User: This site mixes oily side chains with arginines and acids, across helices and a loop. How can an antibody Fv cover the hydrophobic surface without stranding those charges? The target is the DNA-binding protein AKJ45_02720 from candidate division MSBL1, possibly just one domain of it.

Target: MNLDEIRKRKMLKLQKQMQEQEEEKEAKKKFEAKKKLLMRKILTPEARSRLANLRLTKPKFVENIELQLVQIARSGRIDLPINDEQLREMLKQLKKRKRSINIRRK

Starting Fv: VH: EVQLVESGGGLVQPGGSLRLSCAASGFTGVYTEIHWVRQAPGKGLEWVASINPIFRSIYYADSVKGRFTISADTSKNTAYLQMNSLRAEDTAVYYCAREDDDFQGGGYSMLAYWGQGTLVTVSS VL: DIQMTQSPSSLSASVGDRVTITCRASQSVSDYLAWYQQKPGKAPKLLIYSASSLASGVPSRFSGSRSGTDFTLTISSLQPEDFATYYCQQLLGQTLTFGQGTKVEIK

Predicted starting complex, target first:
């Protein structure tokens, strides 16, 4: 194998890696766009703003909340949209539970 | 540490009324769904009613709709089931059950906590 | 209302046996299904939630699975303390429905 063939194989591998990264980035954009549209249906504007502010410091916690909100909405048991008072009480409950789980972990 | 205690069961004549109570203790909050589930002697479980005080949703089984009223007093950590126009087929052990207050993966898919039940007997 | 058809209604098995209990929903309930264990004179105890997730403190010999509208509770190696009646429950929508129960007797 000559040097030109080695350089060509390395370039093709790099091109494939760049294509794979771009495909992952596009898929993530589509998922986030769909989730944002769902949150507009599930939450009032004030409630969405509360989550947006919380996301700045606790992005994983907010991601978990968003998954639970989708689950709640799909259950068919709750009137939508969920307002800011209701979201605040839900967040208050989850913070209490996190502290309790740390103390009582088995 | 989490405990649910039902009370208010007893013997009542057809057409009569009873009020059941479900007192909660050891919970860190009161904002999950609270359910009543009954079991007639020798029979399976039957869901009766639910209340979610956060989202203000109340639902009843068709068999009790219009006769039973579920309510909650969040300041007392207590739920109630007002049972009117009682019939012989309402004879059962009545359990209070509560959904887990962990919204991650399960807020509306399980009854994690149960009381020991209170017996209601409707008989002449 | 969504009907839950549970089978068998009873079974006998020996310690160490693999036991399988099934529930079929009359329409899709997604993964909004739970399994409970009830011993005589006691309240039900949650075993499985979200079709396949083990509840806290439940031994790993218990498992749940879903295939469409068919749900399965499996006990991989039956123990003497597993003698009980088992119920499935769907939790989708405004009314919640239990299966009729399966009584497991240990020989």
């Amino acid at each position: 194998m000559n040097l030109d063939e080695i350089r060509k194989r390395k370039m093709l591998k790099l091109q494939k890696q760049m294509q794979e990264q771009e495909e992952e980035k596009e898929a993530k954009k589509k998922f986030e766009a769909k989730k944002k549209l769902l949150m507009r249906k599930i939450l009032t504007p004030e409630a969405r703003s509360r989550l947006a502010n919380l996301r700045l410091t606790k992005p994983k916690f907010v991601e978990n909340i968003e998954l639970q909100l989708v689950q709640i909405a799909r259950s068919g048991r709750i009137d939508l949209p969920i307002n800011d008072e209701q979201l605040r009480e839900m967040l208050k409950q989850l913070k209490k539970r996190k502290r309790s789980i740390n103390i009582r972990r088995k | 540490e989490v405990q649910l205690v039902e009370s208010g069961g007893g013997l009542v004549q057809p057409g009569g009324s009873l009020r059941l109570s479900c007192a909660a203790s050891g919970f860190t909050g009161v904002y999950t769904e609270i359910h009543w589930v009954r079991q007639a002697p020798g029979k399976g479980l039957e869901w009766v009613a639910s209340i979610n005080p956060i989202f203000r949703s109340i639902y009843y089984a068709d068999s009790v709709k219009g006769r039973f009223t579920i309510s909650a007093d969040t300041s007392k950590n207590t739920a109630y089931l007002q049972m009117n126009s009682l019939r012989a087929e309402d004879t059962a052990v009545y359990y209070c059950a509560r959904e887990d207050d962990d919204f991650q993966g399960g807020g509306y898919s399980m009854l994690a906590y149960w009381g020991q039940g209170t017996l209601v007997t409707v008989s002449s | 209302d969504i009907q839950m058809t549970q089978s068998p209604s009873s079974l006998s098995a020996s310690v160490g046996d693999r036991v399988t209990i099934t529930c079929r929903a009359s329409q899709s309930v997604s993964d909004y299904l739970a399994w409970y264990q009830q011993k005589p004179g006691k309240a039900p105890k949650l075993l499985i939630y979200s079709a396949s997730s083990l509840a806290s403190g439940v031994p790993s010999r218990f498992s749940g699975s879903r295939s469409g509208t068919d749900f399965t509770l499996t006990i991989s190696s039956l123990q003497p303390e597993d003698f009980a009646t088992y119920y499935c429950q769907q939790l989708l929508g405004q009314t919640l429905t239990f299966g009729q129960g399966t009584k497991v007797e240990i020989k």

Advisor: It needs close nonpolar packing, plus partners for any polar groups it buries. All structures here are models, and all binding effects are computed from them, not measured. Numbering is sequential along each chain. H: and L: mark the antibody's heavy and light chains; unprefixed residues are the target's.

User: What does H:E33V/H:S57R do?

Advisor: The modelled interaction gets much weaker, with no reliable pose. H:Glu33 forms a salt bridge with Arg77, which valine cannot, and H:Ser57 lies nearby. Removing an acid while adding a positive charge plausibly makes that arginine unwelcome.

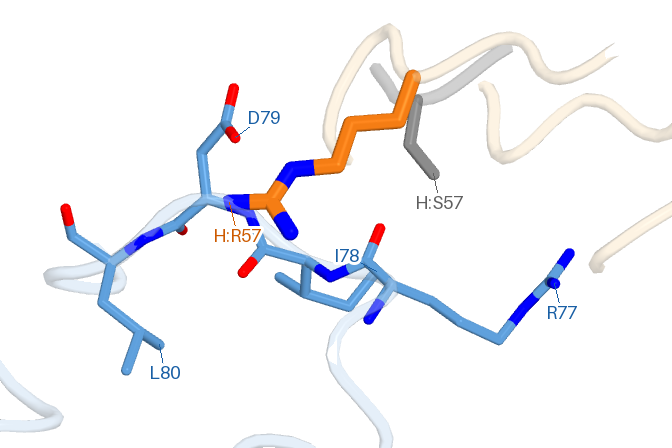
H:S57R overlaid on the earlier pose near Arg77, Ile78 and Asp79, with the old side chain gray, the new orange and target residues blue. Each close-up shows one of several predicted models, with close polar atoms joined by dashes; only those that persist from model to model count as bonds in the text.

User: And H:F55Y/H:F103V?

Advisor: The calculation strongly disfavors it and leaves the pose uncertain. H:Phe55 rests against Ile72, Ile78, Ile82 and Gln86, and H:Phe103 against Gln68, Ile72 and Met90. Tyrosine may bury an unpartnered hydroxyl, while valine covers less surface.

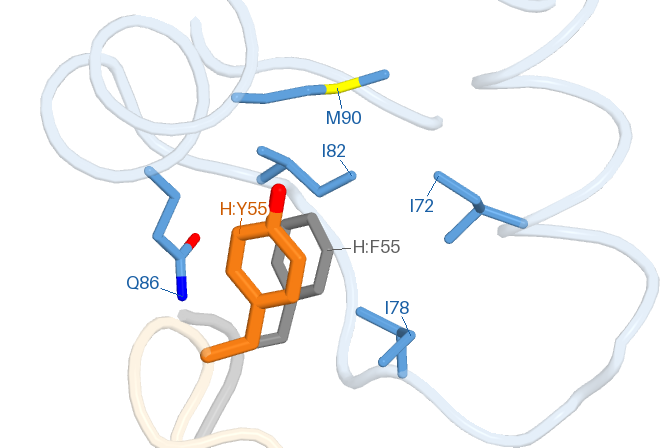
H:F55Y overlaid on the earlier pose near Ile72, Ile78 and Ile82.

User: What about H:G29L/H:F103V?

Advisor: It is predicted to diminish binding sharply, again without a dependable pose. H:Gly29 has no consistent target contact, so suspicion falls on losing the H:Phe103 ring, though leucine could also distort its loop.

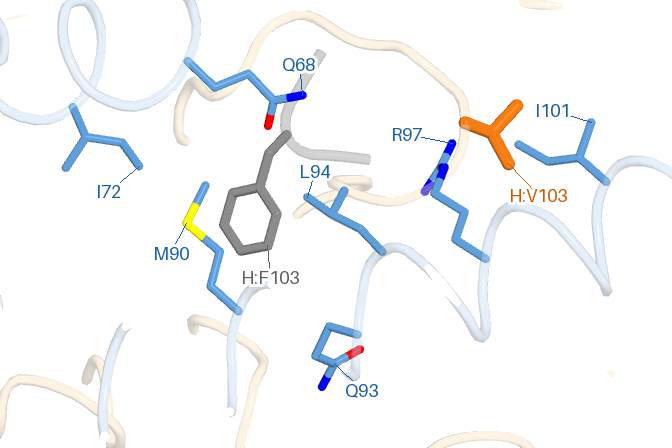
H:F103V overlaid on the earlier pose near Gln68, Ile72 and Met90.

User: How does H:S57I/L:L91E/L:T95D fare?

Advisor: This variant is heavily disfavored, and its placement is unclear. All three original residues graze Arg77. Acids might seem natural partners for it, but burying them is costly unless the geometry fits.

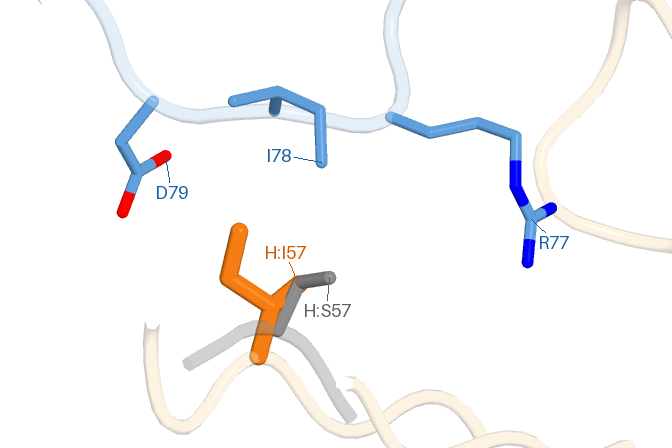
H:S57I overlaid on the earlier pose near Arg77, Ile78 and Asp79.

User: What happens with H:D101W/L:Q94Y?

Advisor: Predicted binding drops steeply, and no pose is trustworthy. Tryptophan forfeits the salt bridge from H:Asp101 to Arg97, while tyrosine adds bulk where L:Gln94 brushes Gly76 and Arg77. Either could be responsible.

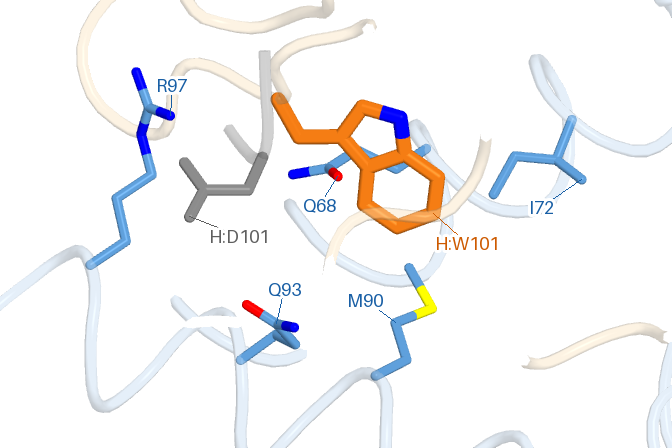
H:D101W overlaid on the earlier pose near Ile72, Met90 and Arg97.

User: And H:Y108D/L:L92Y?

Advisor: The modelled interaction gets weaker, with an unsettled pose. H:Tyr108 lies against Ile72 and Ile78, where aspartate is probably a poor substitute. L:Leu92 only skims Arg74 and Ser75, so its part is unclear.

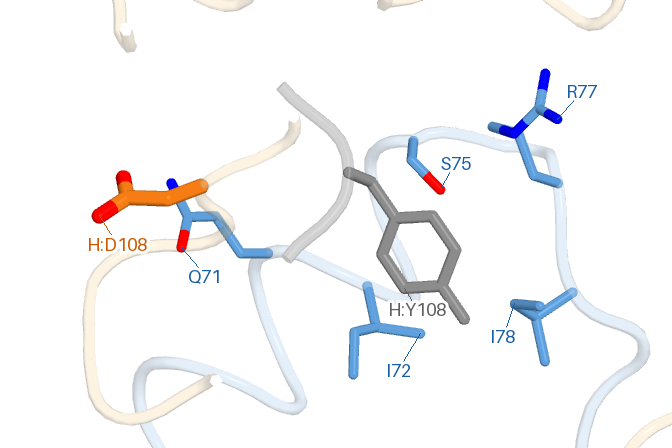
H:Y108D overlaid on the earlier pose near Ile72 and Ile78.

User: What does H:N52F/H:D102G do?

Advisor: It is predicted to boost binding and becomes the best design so far. H:Asn52 hardly reaches Ile78, whereas phenylalanine covers both Ile72 and Ile78. H:Gly102 gives up a salt bridge to Arg97 and just grazes Gln68, while H:Ile54 gains contact with Met90. Added hydrophobic burial may outweigh the lost charge pair, though neither mutation is tested alone.

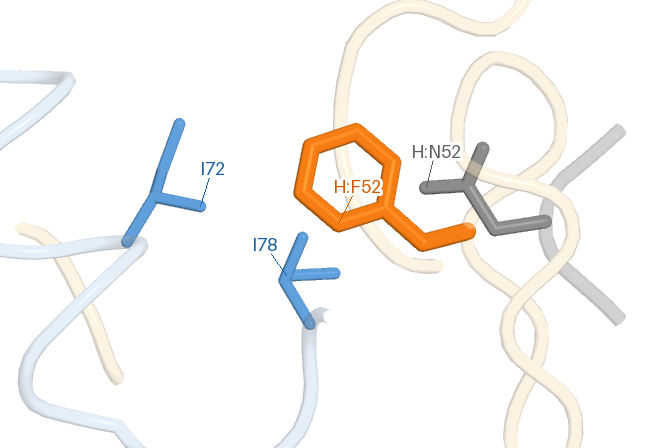
H:N52F beside Ile72 and Ile78.

User: From there, what about H:Y31A/H:I54G/H:F103Y?

Advisor: The calculation disfavors it by a wide margin and offers no reliable pose. H:Tyr31 covers Met90 and Leu94, and H:Ile54 covers Glu89 and Met90, so shrinking both probably exposes that patch. H:Phe103, now against Phe61, Leu94 and Lys98, also acquires a hydroxyl.

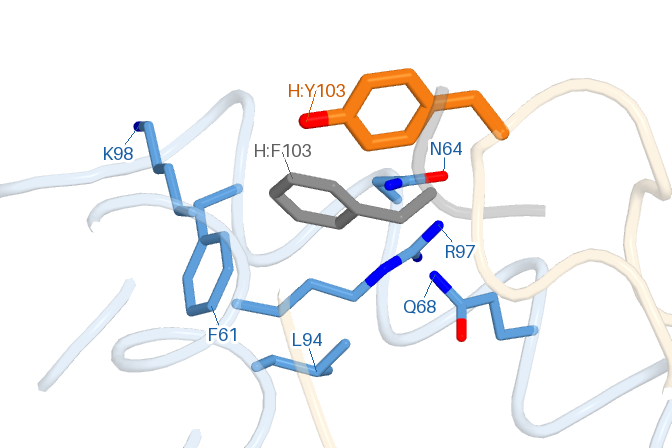
H:F103Y overlaid on the earlier pose near Phe61, Leu94 and Lys98.

User: And H:V30I/H:D101W/L:S53K?

Advisor: The modelled interaction gets stronger, so these mutations are kept too. H:Trp101 trades aspartate's Arg97 salt bridge and backbone hydrogen bond with Gln68 for broad contact with Gln68, Ile72, Met90 and Leu94. H:Ile30 loses valine's backbone bond to Gln93, and L:Lys53 makes no lasting contact. Elsewhere, L:Tyr32 reaches Gln71 and H:Tyr31 leaves Leu94. Tryptophan is the likeliest contributor, but it also appeared in a disfavored variant, so context seems to matter.

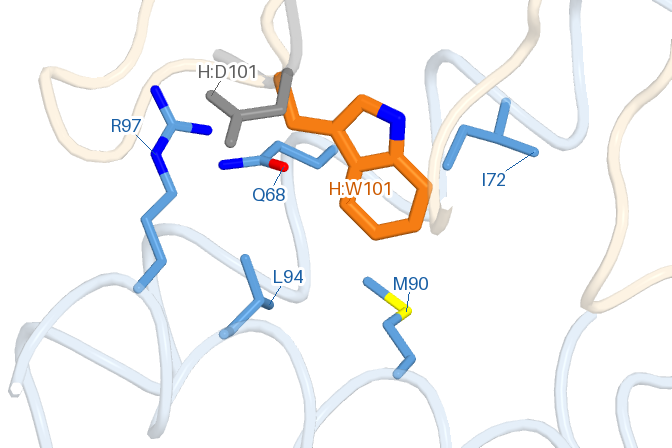
H:D101W among Gln68, Ile72, Met90 and Leu94.

User: How about H:G26A/H:D100P/L:G93S?

Advisor: Binding is predicted to diminish greatly, and the pose is doubtful. Proline removes the salt bridge from H:Asp100 to Arg97 and constrains the loop. L:Gly93 hydrogen-bonds through its backbone to Ser75 and Arg77, an arrangement serine might disturb. H:Gly26 has no steady contact to lose.

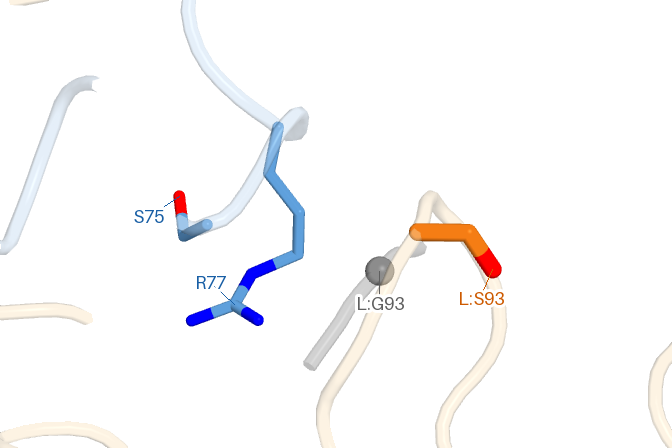
L:G93S beside Ser75 and Arg77.

User: What comes of H:G29F/H:I54V/H:W101D?

Advisor: A much weaker modelled interaction, with no dependable placement. Restoring aspartate removes the indole from Ile72, Met90 and Leu94. Valine shortens H:Ile54 beside Met90, and phenylalanine adds bulk near Gln93. Lost hydrophobic coverage is a plausible cause.

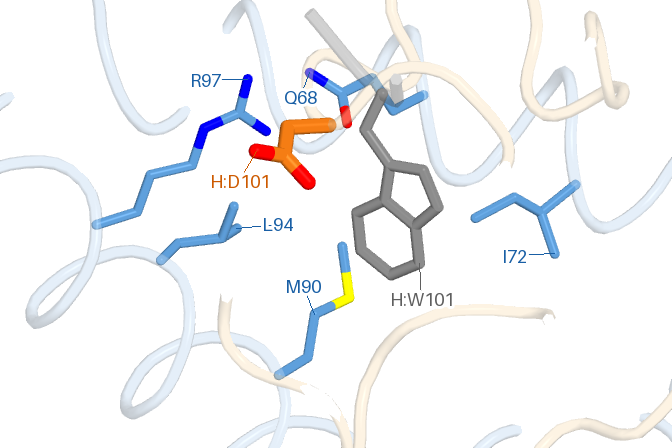
H:W101D overlaid on the earlier pose near Ile72, Met90 and Leu94.

User: And H:Q104Y/H:L111S?

Advisor: The calculation favors it, making it the best design so far. H:Gln104 only brushes Asn64, H:Leu111 has no steady contact, and neither replacement engages the target. H:Phe55 gains Ile72, while H:Trp101 leaves Met90 and Leu94, and H:Tyr31 leaves Gln93. These contacts do not explain the gain; a change in loop shape might.

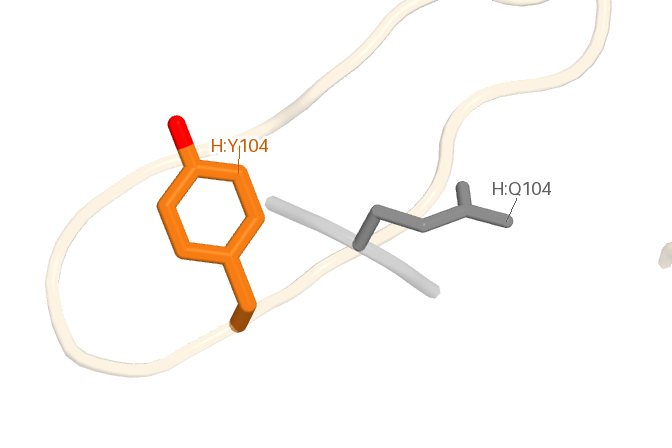
H:Q104Y with the old binder overlaid on the new pose and no target residue close enough to draw.

User: What does H:S57R/L:Q94M do to that design?

Advisor: Predicted binding falls sharply, and the pose becomes uncertain. H:Ser57 now touches Ile78 and hydrogen-bonds to the Asp79 backbone, while L:Gln94 bonds to Asp79 and the Arg77 backbone. Methionine lacks glutamine's amide, and arginine may crowd the loop.

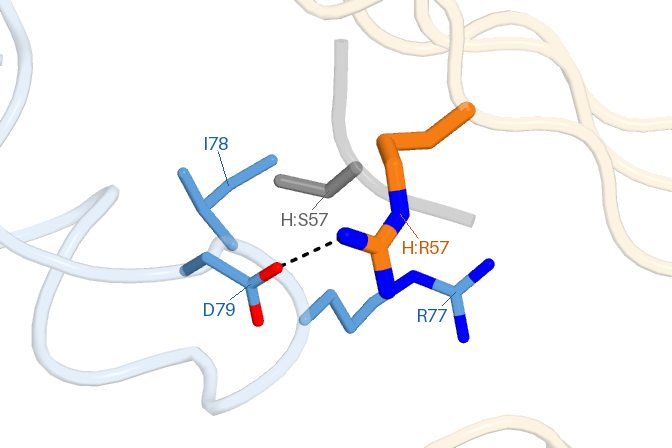
H:S57R beside Arg77, Ile78 and Asp79.

User: And H:Y31F/H:I54V/L:S30D?

Advisor: It is strongly disfavored. H:Phe31 keeps tyrosine's packing against Gln68, Ile72 and Met90 but loses the hydrogen bond to Gln68. H:Val54 merely grazes Met90, which isoleucine covers. L:Asp30 forms a new salt bridge with Arg74, apparently too little compensation.

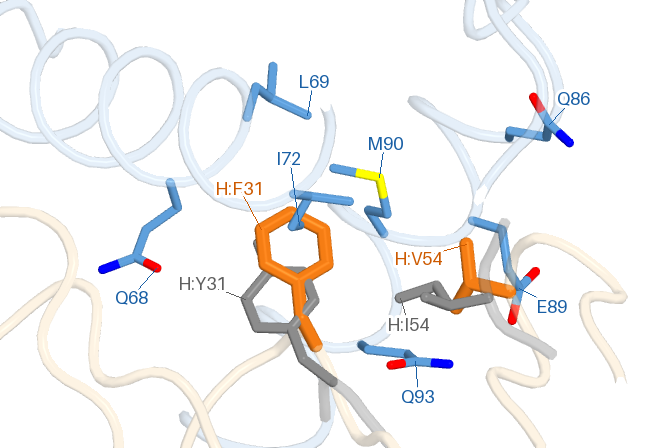
H:Y31F and H:I54V near Gln68, Ile72 and Met90.

User: What about H:I54K/H:Y108F?

Advisor: The modelled interaction gets far weaker, and the antibody binds the model in a different pose. H:Lys54 abandons Met90 for the target's Phe31 and a salt bridge with Glu63. The ring at H:108 shifts from skimming Gln71 to skimming Arg74. A charge probably suits the Met90 surface poorly.

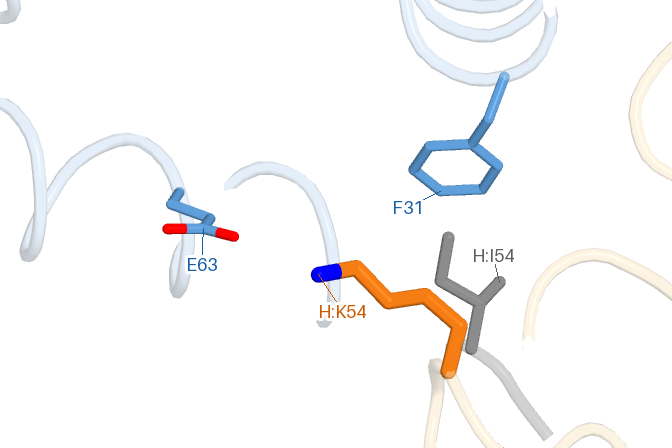
H:I54K near target Phe31 and Glu63, with the old binder overlaid on the new pose.

User: How does H:I54V/H:E99R fare?

Advisor: It is predicted to diminish binding substantially. H:Val54 still contacts Met90 and adds Glu89, so lost packing is not an obvious cause. H:Glu99 has no steady contact, but arginine there sits close to Arg77, suggesting repulsion. Hydrogen bonds to Arg77 also rearrange, with H:Ser50 and the L:Gln94 backbone gaining them and L:Leu91 losing its own.

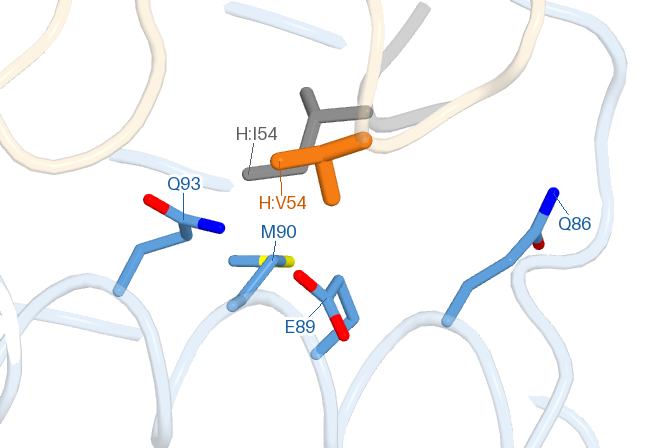
H:I54V near Gln86, Glu89, Met90 and Gln93.

User: Which design is best overall?

Advisor: The one carrying H:V30I/H:N52F/H:D101W/H:D102G/H:Q104Y/H:L111S/L:S53K. The calculation favors it greatly over the start, although confidence in its interface is only moderate.

Final Fv: VH: EVQLVESGGGLVQPGGSLRLSCAASGFTGIYTEIHWVRQAPGKGLEWVASIFPIFRSIYYADSVKGRFTISADTSKNTAYLQMNSLRAEDTAVYYCAREDWGFYGGGYSMSAYWGQGTLVTVSS VL: DIQMTQSPSSLSASVGDRVTITCRASQSVSDYLAWYQQKPGKAPKLLIYSASKLASGVPSRFSGSRSGTDFTLTISSLQPEDFATYYCQQLLGQTLTFGQGTKVEIK

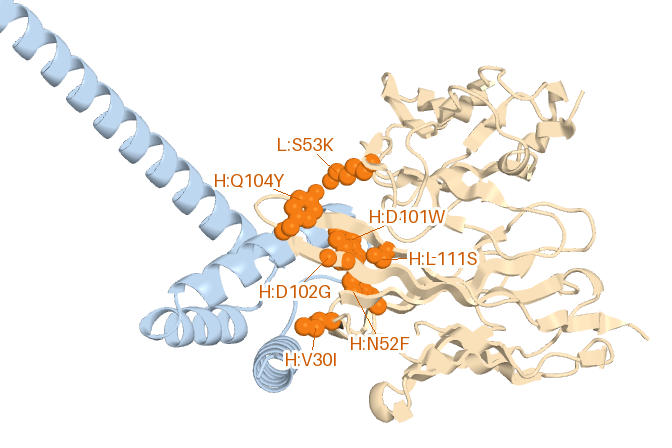
The final complex, with the target pale blue, the binder pale orange and side chains that differ from the start as orange spheres.

User: So what does this target want from a binder?

Advisor: The predictions favor aromatic coverage of the hydrophobic patch around Ile72, Ile78 and Met90. H:Tyr31, H:Phe52, H:Phe55, H:Trp101 and H:Phe103 all converge on Ile72, with aliphatic H:Ile54 against Met90 and H:Ile30 against Leu94.

Around that patch, they favor well-placed polar partners. H:Glu33 pairs with Arg77, which H:Tyr59 and L:Leu96 flank, and H:Arg56 pairs with Glu85. The H:Tyr31 hydroxyl serves Gln68. Small H:Ser57, the L:Gln94 amide and the backbones of L:Leu91 and L:Gly93 hydrogen-bond along the stretch from Ser75 to Asp79.

The predictions argue against shrinking the hydrophobic side chains, putting charge at H:54, crowding the target's loop or adding positive charge near Arg77. A new salt bridge does not guarantee a predicted gain, and some to Arg97 were given up in favored variants. Because every variant combines mutations, each single-position preference remains an inference.